Designing a minibinder for the Prs ADP-ribosylating antitoxin

The target is the Prs ADP-ribosylating antitoxin from Sphingobium sp.

Target sequence: MSELETGARKAQGKGTPPFAYKALYRASPVDRIGVIKKGVAASDLKRFIAALHVDQKVMFDALNLKTATVNKKAANNQPLSTEDSERVLGLAKLVGQLEDMVEESGETDGFDAPEWLSSWLRQPLPALGGVNPIDLLDTMEGQAVVSRALAQIQSGAFA

Starting binder: EPMNLKRPMKTFIKLMRKLGSKASPIIIRLGQTPLAMARQVAAEDGADEEEEELIEELERLLREAQ

Co-folded model of the target and the binder:
């Protein structure tokens, strides 16, 4: 719990990630629930989206977030709602899943997981019937489907 | 607006140059994503000279690593 919260605070510099992605992915479900219920700081969300190198509106739409609401909460140092935080942290968890996959393969220095994932999310995938994974991020069921598709890369489904 | 694929290609080219023959099968597979997307955009919308050079270099690096 404390490490997950410390990681979120630690993500204030450009070179420091906004969330501890891999720790979030590896955390127990109970620890993740605690972070979700505490809520994601709206400013941390904005730094996270910046790390994805995708237009902010594209990602806010993908996560069913209202730009005006996020901006207002960021200006007032307020967290997102529990529901919005769950979707945001679910995406951060997908980044952590990718980091974990790459770490298990060996040399990882120089791999940019947020950047890679955001590109992959916008690619139509045959395994999803040609759906872009980014279109499935607005529900937790959709995020579970995306997680399974991501895991298929590790098994060599494209090789 | 068009997806900016130059950045992820440049990042992966830098990674592939660093790793060379040490690149794992997972890293090589992950490199196929920006390459495939860039090829698709180029086929649909065209590519500028820099995009074409990045596509060729990434393809070469991934092929040589395998």
């Amino acid at each position: 719990m404390s490490e997950l919260e410390t990681g979120a605070r630690k993500a204030q510099g450009k070179g420091t990630p906004p969330f501890a992605y891999k720790a979030l992915y590896r955390a127990s479900p109970v620890d993740r629930i605690g972070v979700i219920k505490k809520g994601v700081a709206a400013s941390d969300l904005k730094r996270f989206i910046a790390a994805l190198h995708v237009d902010q509106k594209v990602m806010f739409d993908a996560l069913n977030l209202k730009t005006a609401t996020v901006n207002k909460k960021a200006a007032n140092n307020q967290p997102l709602s529990t529901e919005d935080s769950e979707r945001v942290l679910g995406l951060a968890k997908l980044v952590g899943q990718l980091e974990d996959m790459v770490e298990e393969s060996g040399e990882t220095d120089g791999f940019d997981a947020p950047e890679w994932l955001s590109s992959w999310l916008r690619q139509p995938l045959p395994a999803l019937g040609g759906v872009n994974p980014i279109d499935l991020l607005d529900t937790m069921e959709g995020q579970a489907v995306v997680s399974r598709a991501l895991a298929q890369i590790q098994s060599g489904a494209f090789a | 607006e068009p997806m900016n694929l130059k950045r992820p290609m440049k990042t992966f080219i830098k990674l592939m140059r660093k790793l060379g023959s040490k690149a794992s099968p997972i890293i090589i597979r992950l490199g196929q994503t920006p390459l495939a997307m860039a090829r698709q955009v180029a086929a649909e919308d065209g590519a500028d000279e820099e995009e074409e050079e990045l596509i060729e270099e990434l393809e070469r690096l991934l092929r040589e690593a395998q």

All structures and outcomes here are computed predictions, not measurements.

Step 1 introduces R7->N/T33->L/M37->Q into the starting binder, our first baseline, and predicted binding weakens. Binder R7 makes a salt bridge to target E115 and a hydrogen bond to target H53, and the shorter asparagine keeps neither. Binder L33 trades target W120 for I153 and F158, while binder Q37 bonds to the backbone of target P124. The losses at position 7 may outweigh these gains, though no swap is tested alone.

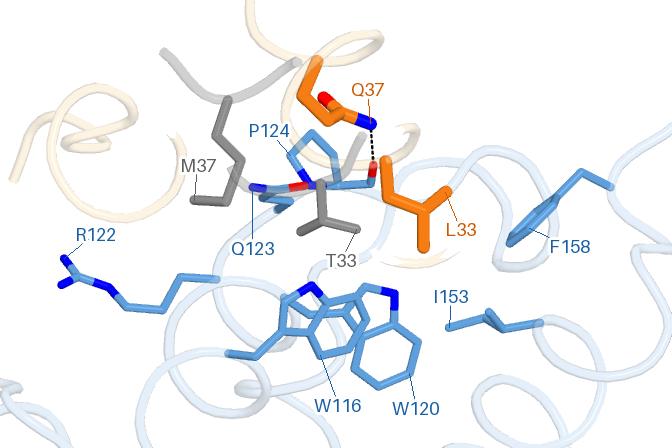
T33->L/M37->Q near target W116, Q123, P124 and F158, with old side chains gray, new ones orange and target residues blue. These views use one predicted model apiece and draw its polar contacts as dashes; a bond that most other predictions lack is treated as absent in the text.

Under R7->K/P8->T, step 2, predicted affinity moves downward. Lysine keeps the hydrogen bond to target H53 but loses the salt bridge to E115, and threonine only grazes that glutamate where proline rested against it. A looser hold on target E115 is a plausible cause.

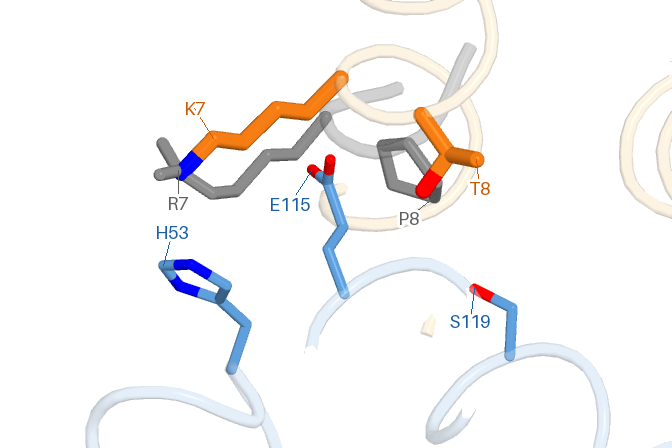
R7->K/P8->T beside target H53, E115 and S119.

Carrying R7->N/I26->S in step 3, the binder is expected to attach far less firmly. The original side chains meet target H53, E115 and Q154, and both replacements are smaller. The variant cannot be placed reliably on the target, so there are no new contacts to explain the drop.

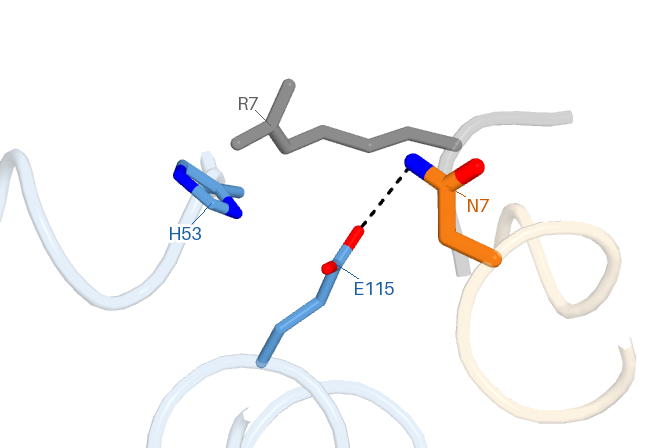
R7->N with target H53 and E115.

Step 4 builds T11->Y/Q40->M, predicted to be a much weaker binder. In the baseline, binder T11 hydrogen bonds to target E115, while binder Q40 has no consistent partner. Again the modelled complex is too uncertain to show a cause, and the starting design remains the baseline.

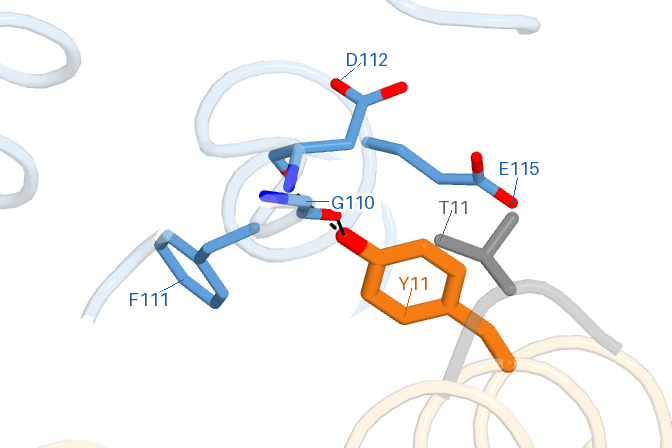
T11->Y with target F111, D112 and E115.

Compared with the baseline, step 5's S24->Q/T33->F shows a gain in predicted affinity. Binder T33 lies against target W116 and W120. Phenylalanine keeps both, reaches target I153 and F158, and bonds through its backbone to target Q123. Binder Q24 stays against target S105 but gives up serine's hydrogen bond. Better filling of the hydrophobic patch seems the likelier source of the gain, and both swaps enter the baseline.

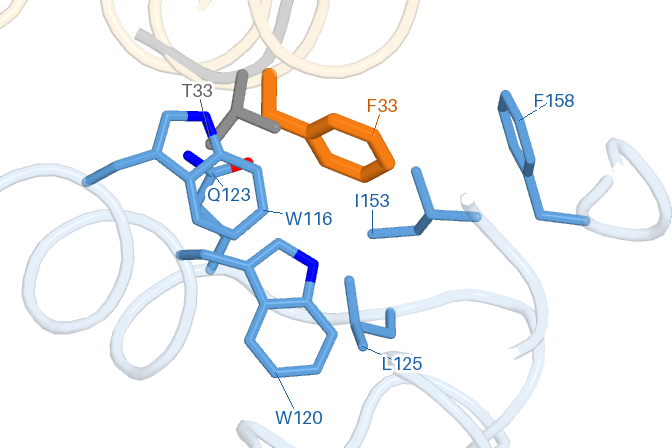
T33->F among target W116, W120, I153 and F158.

Step 6 is T11->Y/L15->F, and the computed verdict is an equivalent binder. Tyrosine exchanges threonine's hydrogen bond to target E115 for surface contact with D112 and E115. Phenylalanine meets target F111, as leucine does, and adds G110. The extra bulk brings no clear benefit and is not kept.

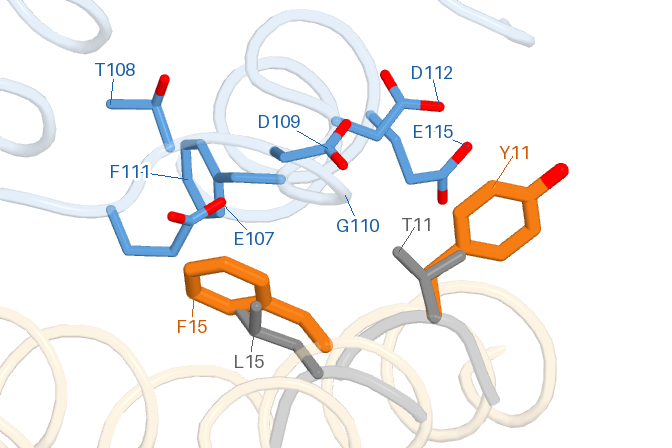
T11->Y/L15->F along target G110, F111, D112 and E115.

When step 7 introduces R7->K/I26->K, predicted binding is greatly weakened. Binder K7 retains the salt bridge to target E115. Binder K26 leaves target I153, lies along M101 and S105, and forms a salt bridge with target E104, while binder L15 loses target F111. The new pairing looks attractive, but it may not repay the cost of drawing a charge out of water onto a partly hydrophobic surface.

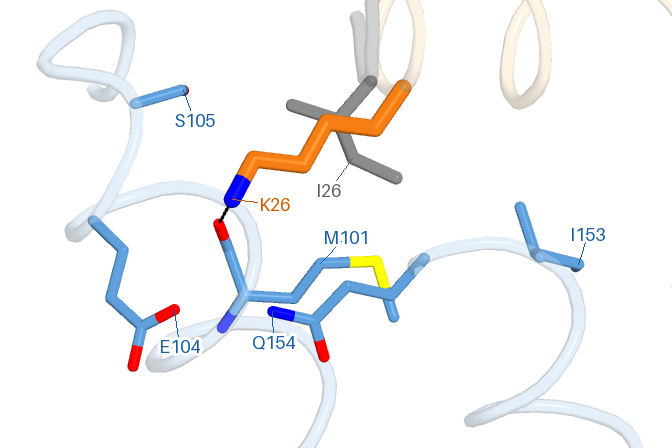
I26->K near target M101, E104, S105 and I153.

With K18->Y/M37->I in step 8, modelled affinity falls. Binder K18 forms salt bridges with target E107 and D109 and bonds to the backbone of the latter, whereas tyrosine merely brushes E107. Binder I37 meets target Q123 as methionine does. The lost grip on the acidic loop may contribute, as may the branched shape at position 37.

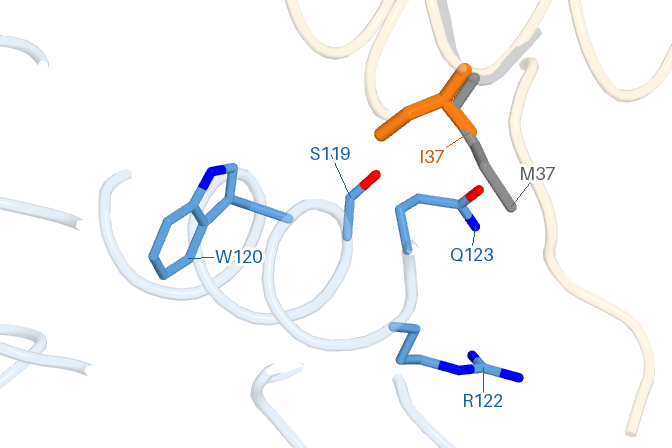
M37->I beside target S119, W120 and Q123.

Step 9 gives the binder M3->V/F33->E, and it is expected to hold less firmly. Valine preserves methionine's contact with target R122. Glutamate still lies against target W116, W120 and I153, but loses F158 and the backbone bond to Q123. A carboxylate is probably a poor match for such oily neighbors.

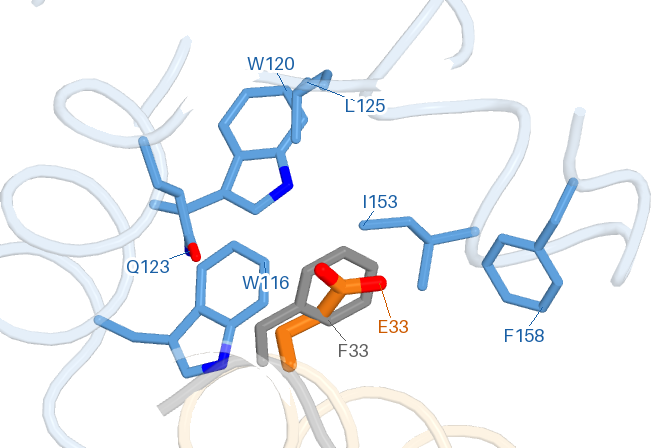
F33->E among target W116, W120, I153 and F158.

The step 10 variant, Q24->S/F33->E, is predicted to be weaker than the baseline. Serine keeps the contact with target S105. Glutamate now hydrogen bonds to target Q123 but reaches neither I153 nor F158, and binder R29 loses its bonds to the target backbone. Two losses with different companion swaps point toward the shared glutamate.

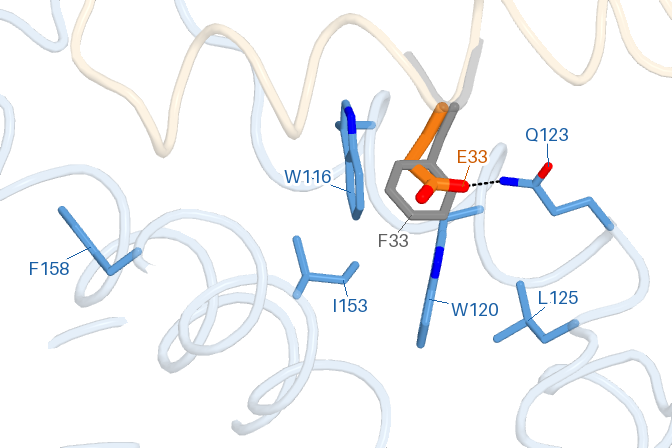
F33->E with target W116, W120 and Q123.

Against the baseline, step 11's M3->V/F33->E/V41->E shows a large loss of predicted affinity. Binder V3 touches target S119 and R122, and binder E33 again misses target F158. Only V41->E separates this design from step 9, so it appears to deepen the loss, despite giving a previously unengaged position a hydrogen bond to target Q123. The contacts do not show why.

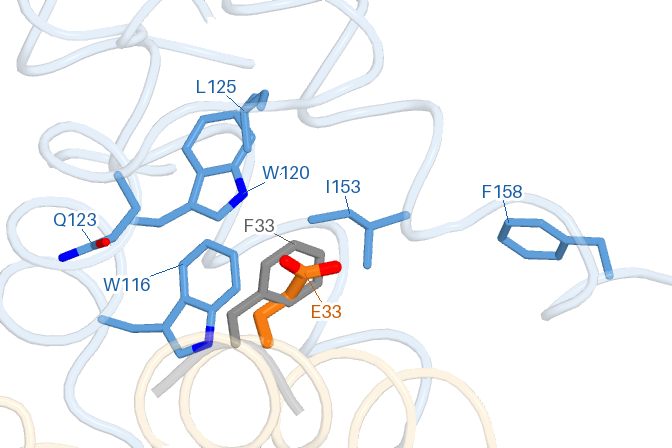
F33->E near target W116, W120, L125 and I153.

For step 12, K18->R/I26->L, the computed verdict is an improved binder. Binder I26 touches target I153 and Q154, and leucine extends that reach to M101, V102 and S105. Binder R18 keeps the backbone bond to target D109 but loses lysine's salt bridges. The gain therefore probably comes from leucine, which covers much the same area as the lysine of step 7 without bringing a charge. Both swaps are carried forward.

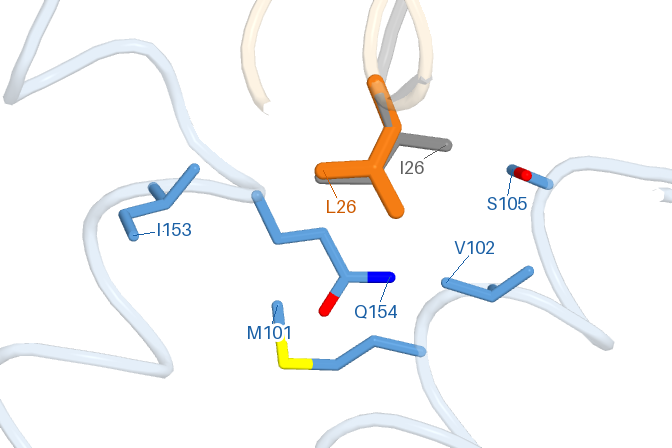
I26->L among target M101, V102, S105, I153 and Q154.

Step 13 puts R18->K/F33->I/P34->L into that baseline, and predicted binding improves. Lysine recovers its salt bridge to target D109. Isoleucine holds target W116 and I153 but releases W120 and F158, and binder L34, like the proline before it, hardly meets the target. Binder M3 and M37 both gain contact with target S119. Replacing a proline within a helix may let the binder settle better, but the credit cannot be divided. All three swaps join the baseline.

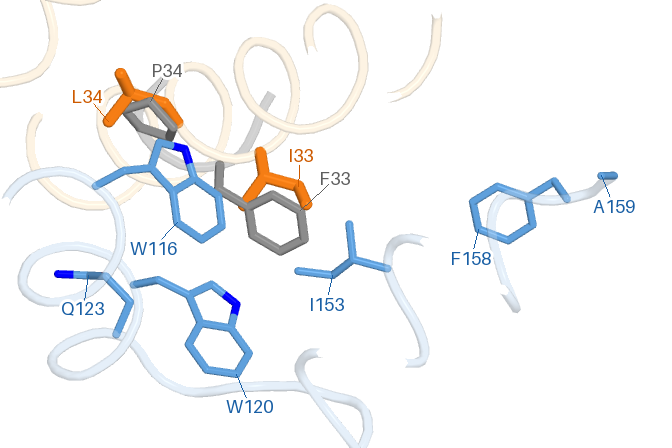
F33->I/P34->L near target W116, W120, I153 and F158.

Under M3->V/K18->R, step 14, predicted affinity hardly moves. Binder M3 rests on target S119, R122 and Q123, while valine only skims the last two. Arginine keeps the backbone bond to target D109 and shifts the salt bridge to E107. The acidic loop seems to accept either positive side chain, and the baseline stays.

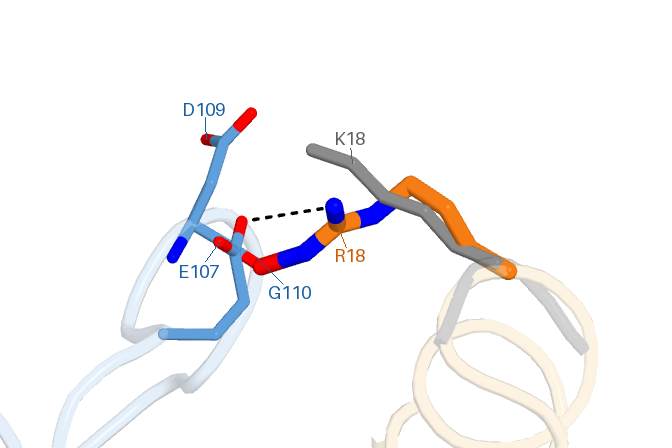
K18->R beside target E107, D109 and G110.

Carrying L19->Y/M37->L in step 15, the binder is predicted to attach less firmly. Binder L19 only grazes target E107, whereas tyrosine meets target T108 and bonds to the backbone of D109. Binder L37, however, loses methionine's contact with target W120, and binder M3 loses target S119. Methionine's longer reach may matter more than the added loop contacts.

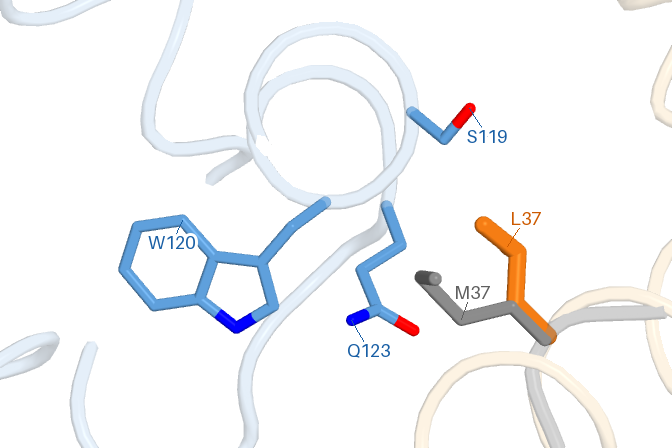
M37->L beside target S119, W120 and Q123.

Step 16 builds L19->K/L30->Y, which is modelled as by far the weaker binder. Binder L30 nestles among target L98, F111, W116 and I153. Tyrosine keeps those and adds M101 and V102, but binder L26 loses target V102. Binder K19 gains a salt bridge to target E107 as binder K18 loses its own to target D109. Despite the added contacts, a larger ring with a polar hydroxyl may crowd this hydrophobic pocket.

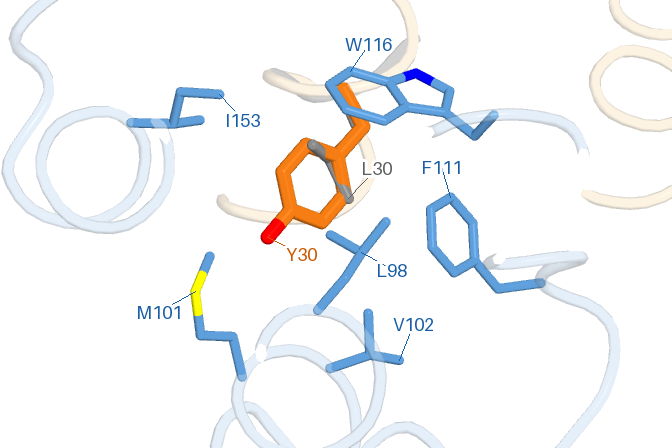
L30->Y among target L98, M101, V102, F111, W116 and I153.

Relative to the baseline, step 17's M3->I/Q24->S shows essentially no change in predicted affinity. Isoleucine keeps target R122 but drops S119 and Q123, while serine adds a hydrogen bond to target S105. Either the effects offset each other or these binder loop positions are tolerant. Neither swap is kept.

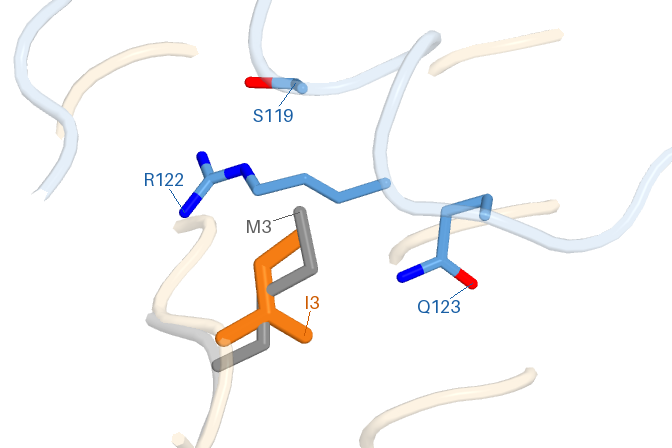
M3->I near target S119, R122 and Q123.

Step 18 is M3->V/K18->R/Q40->H, and the predicted verdict is an equivalent binder. Valine retains only target R122, arginine makes just glancing contact with target D109 and G110, and histidine settles against target P124, which glutamine only brushes. Step 14 fares the same without Q40->H, so that contact seems to add little. The baseline stands.

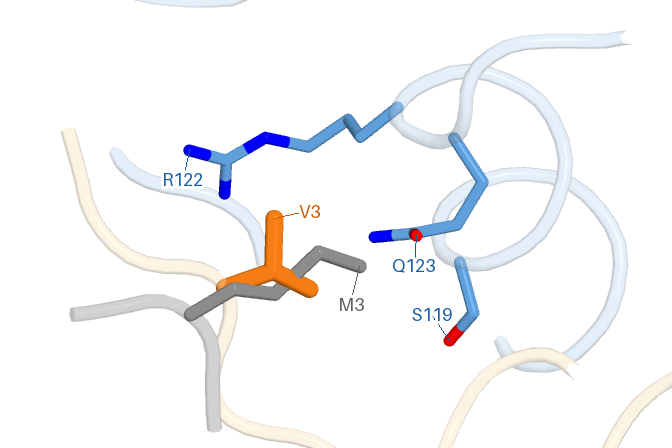
M3->V near target S119, R122 and Q123.

When step 19 introduces R7->N/L15->V/K18->H, predicted binding is left essentially unchanged. Asparagine loses target H53 and scarcely reaches E115, valine keeps target G110 and F111, and histidine replaces the bonds to target D109 with a hydrogen bond to E107. Binder R7 already lacks its salt bridge in this baseline, which may be why asparagine is tolerated here although it features in the losses of steps 1 and 3. These swaps are not adopted.

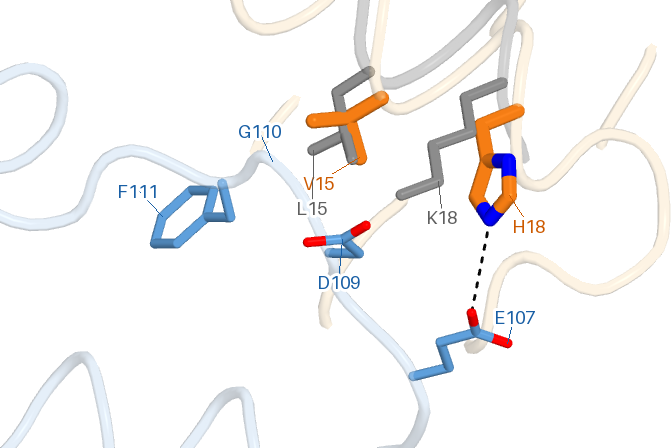
L15->V/K18->H along target E107, D109, G110 and F111.

The best design is the one from step 13. It differs from the start by S24->Q/I26->L/T33->I/P34->L and is predicted to bind far better, with a confidently modelled interface.

Final binder: EPMNLKRPMKTFIKLMRKLGSKAQPLIIRLGQILLAMARQVAAEDGADEEEEELIEELERLLREAQ

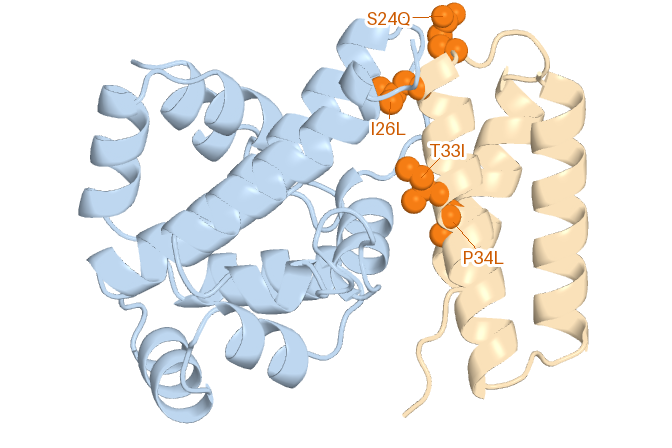
The final complex, with the target pale blue, the binder pale orange and side chains that differ from the start as orange spheres.

The predictions favor a binder whose second helix lays well-fitted hydrophobic side chains against the target. Binder L30 occupies the pocket of target L98, F111, W116 and I153, while binder L26 covers target M101 and V102, helped by binder I27. Position 33 suits isoleucine or phenylalanine against target W116 and I153, and methionine at 37 reaches target W120. Leucine at 34 accompanies a gain, possibly through helix shape. Because swaps come in groups, these preferences are inferences.

Around that core, binder F12 and L15 rest on target F111, binder T11 hydrogen bonds to target E115, and lysine or arginine at 18 pairs with the target's acidic E107 and D109 loop. Binder positions 3, 15, 18 and 24 accept some variety, and arginine is the safer choice at 7, though not always needed.

The predictions disfavor designs with glutamate at binder position 33 or 41, lysine or serine at 26, tyrosine at 30, or a replacement for M37. In these models, an extra hydrogen bond or salt bridge does not make up for putting a charged or oversized side chain on the hydrophobic center of the site.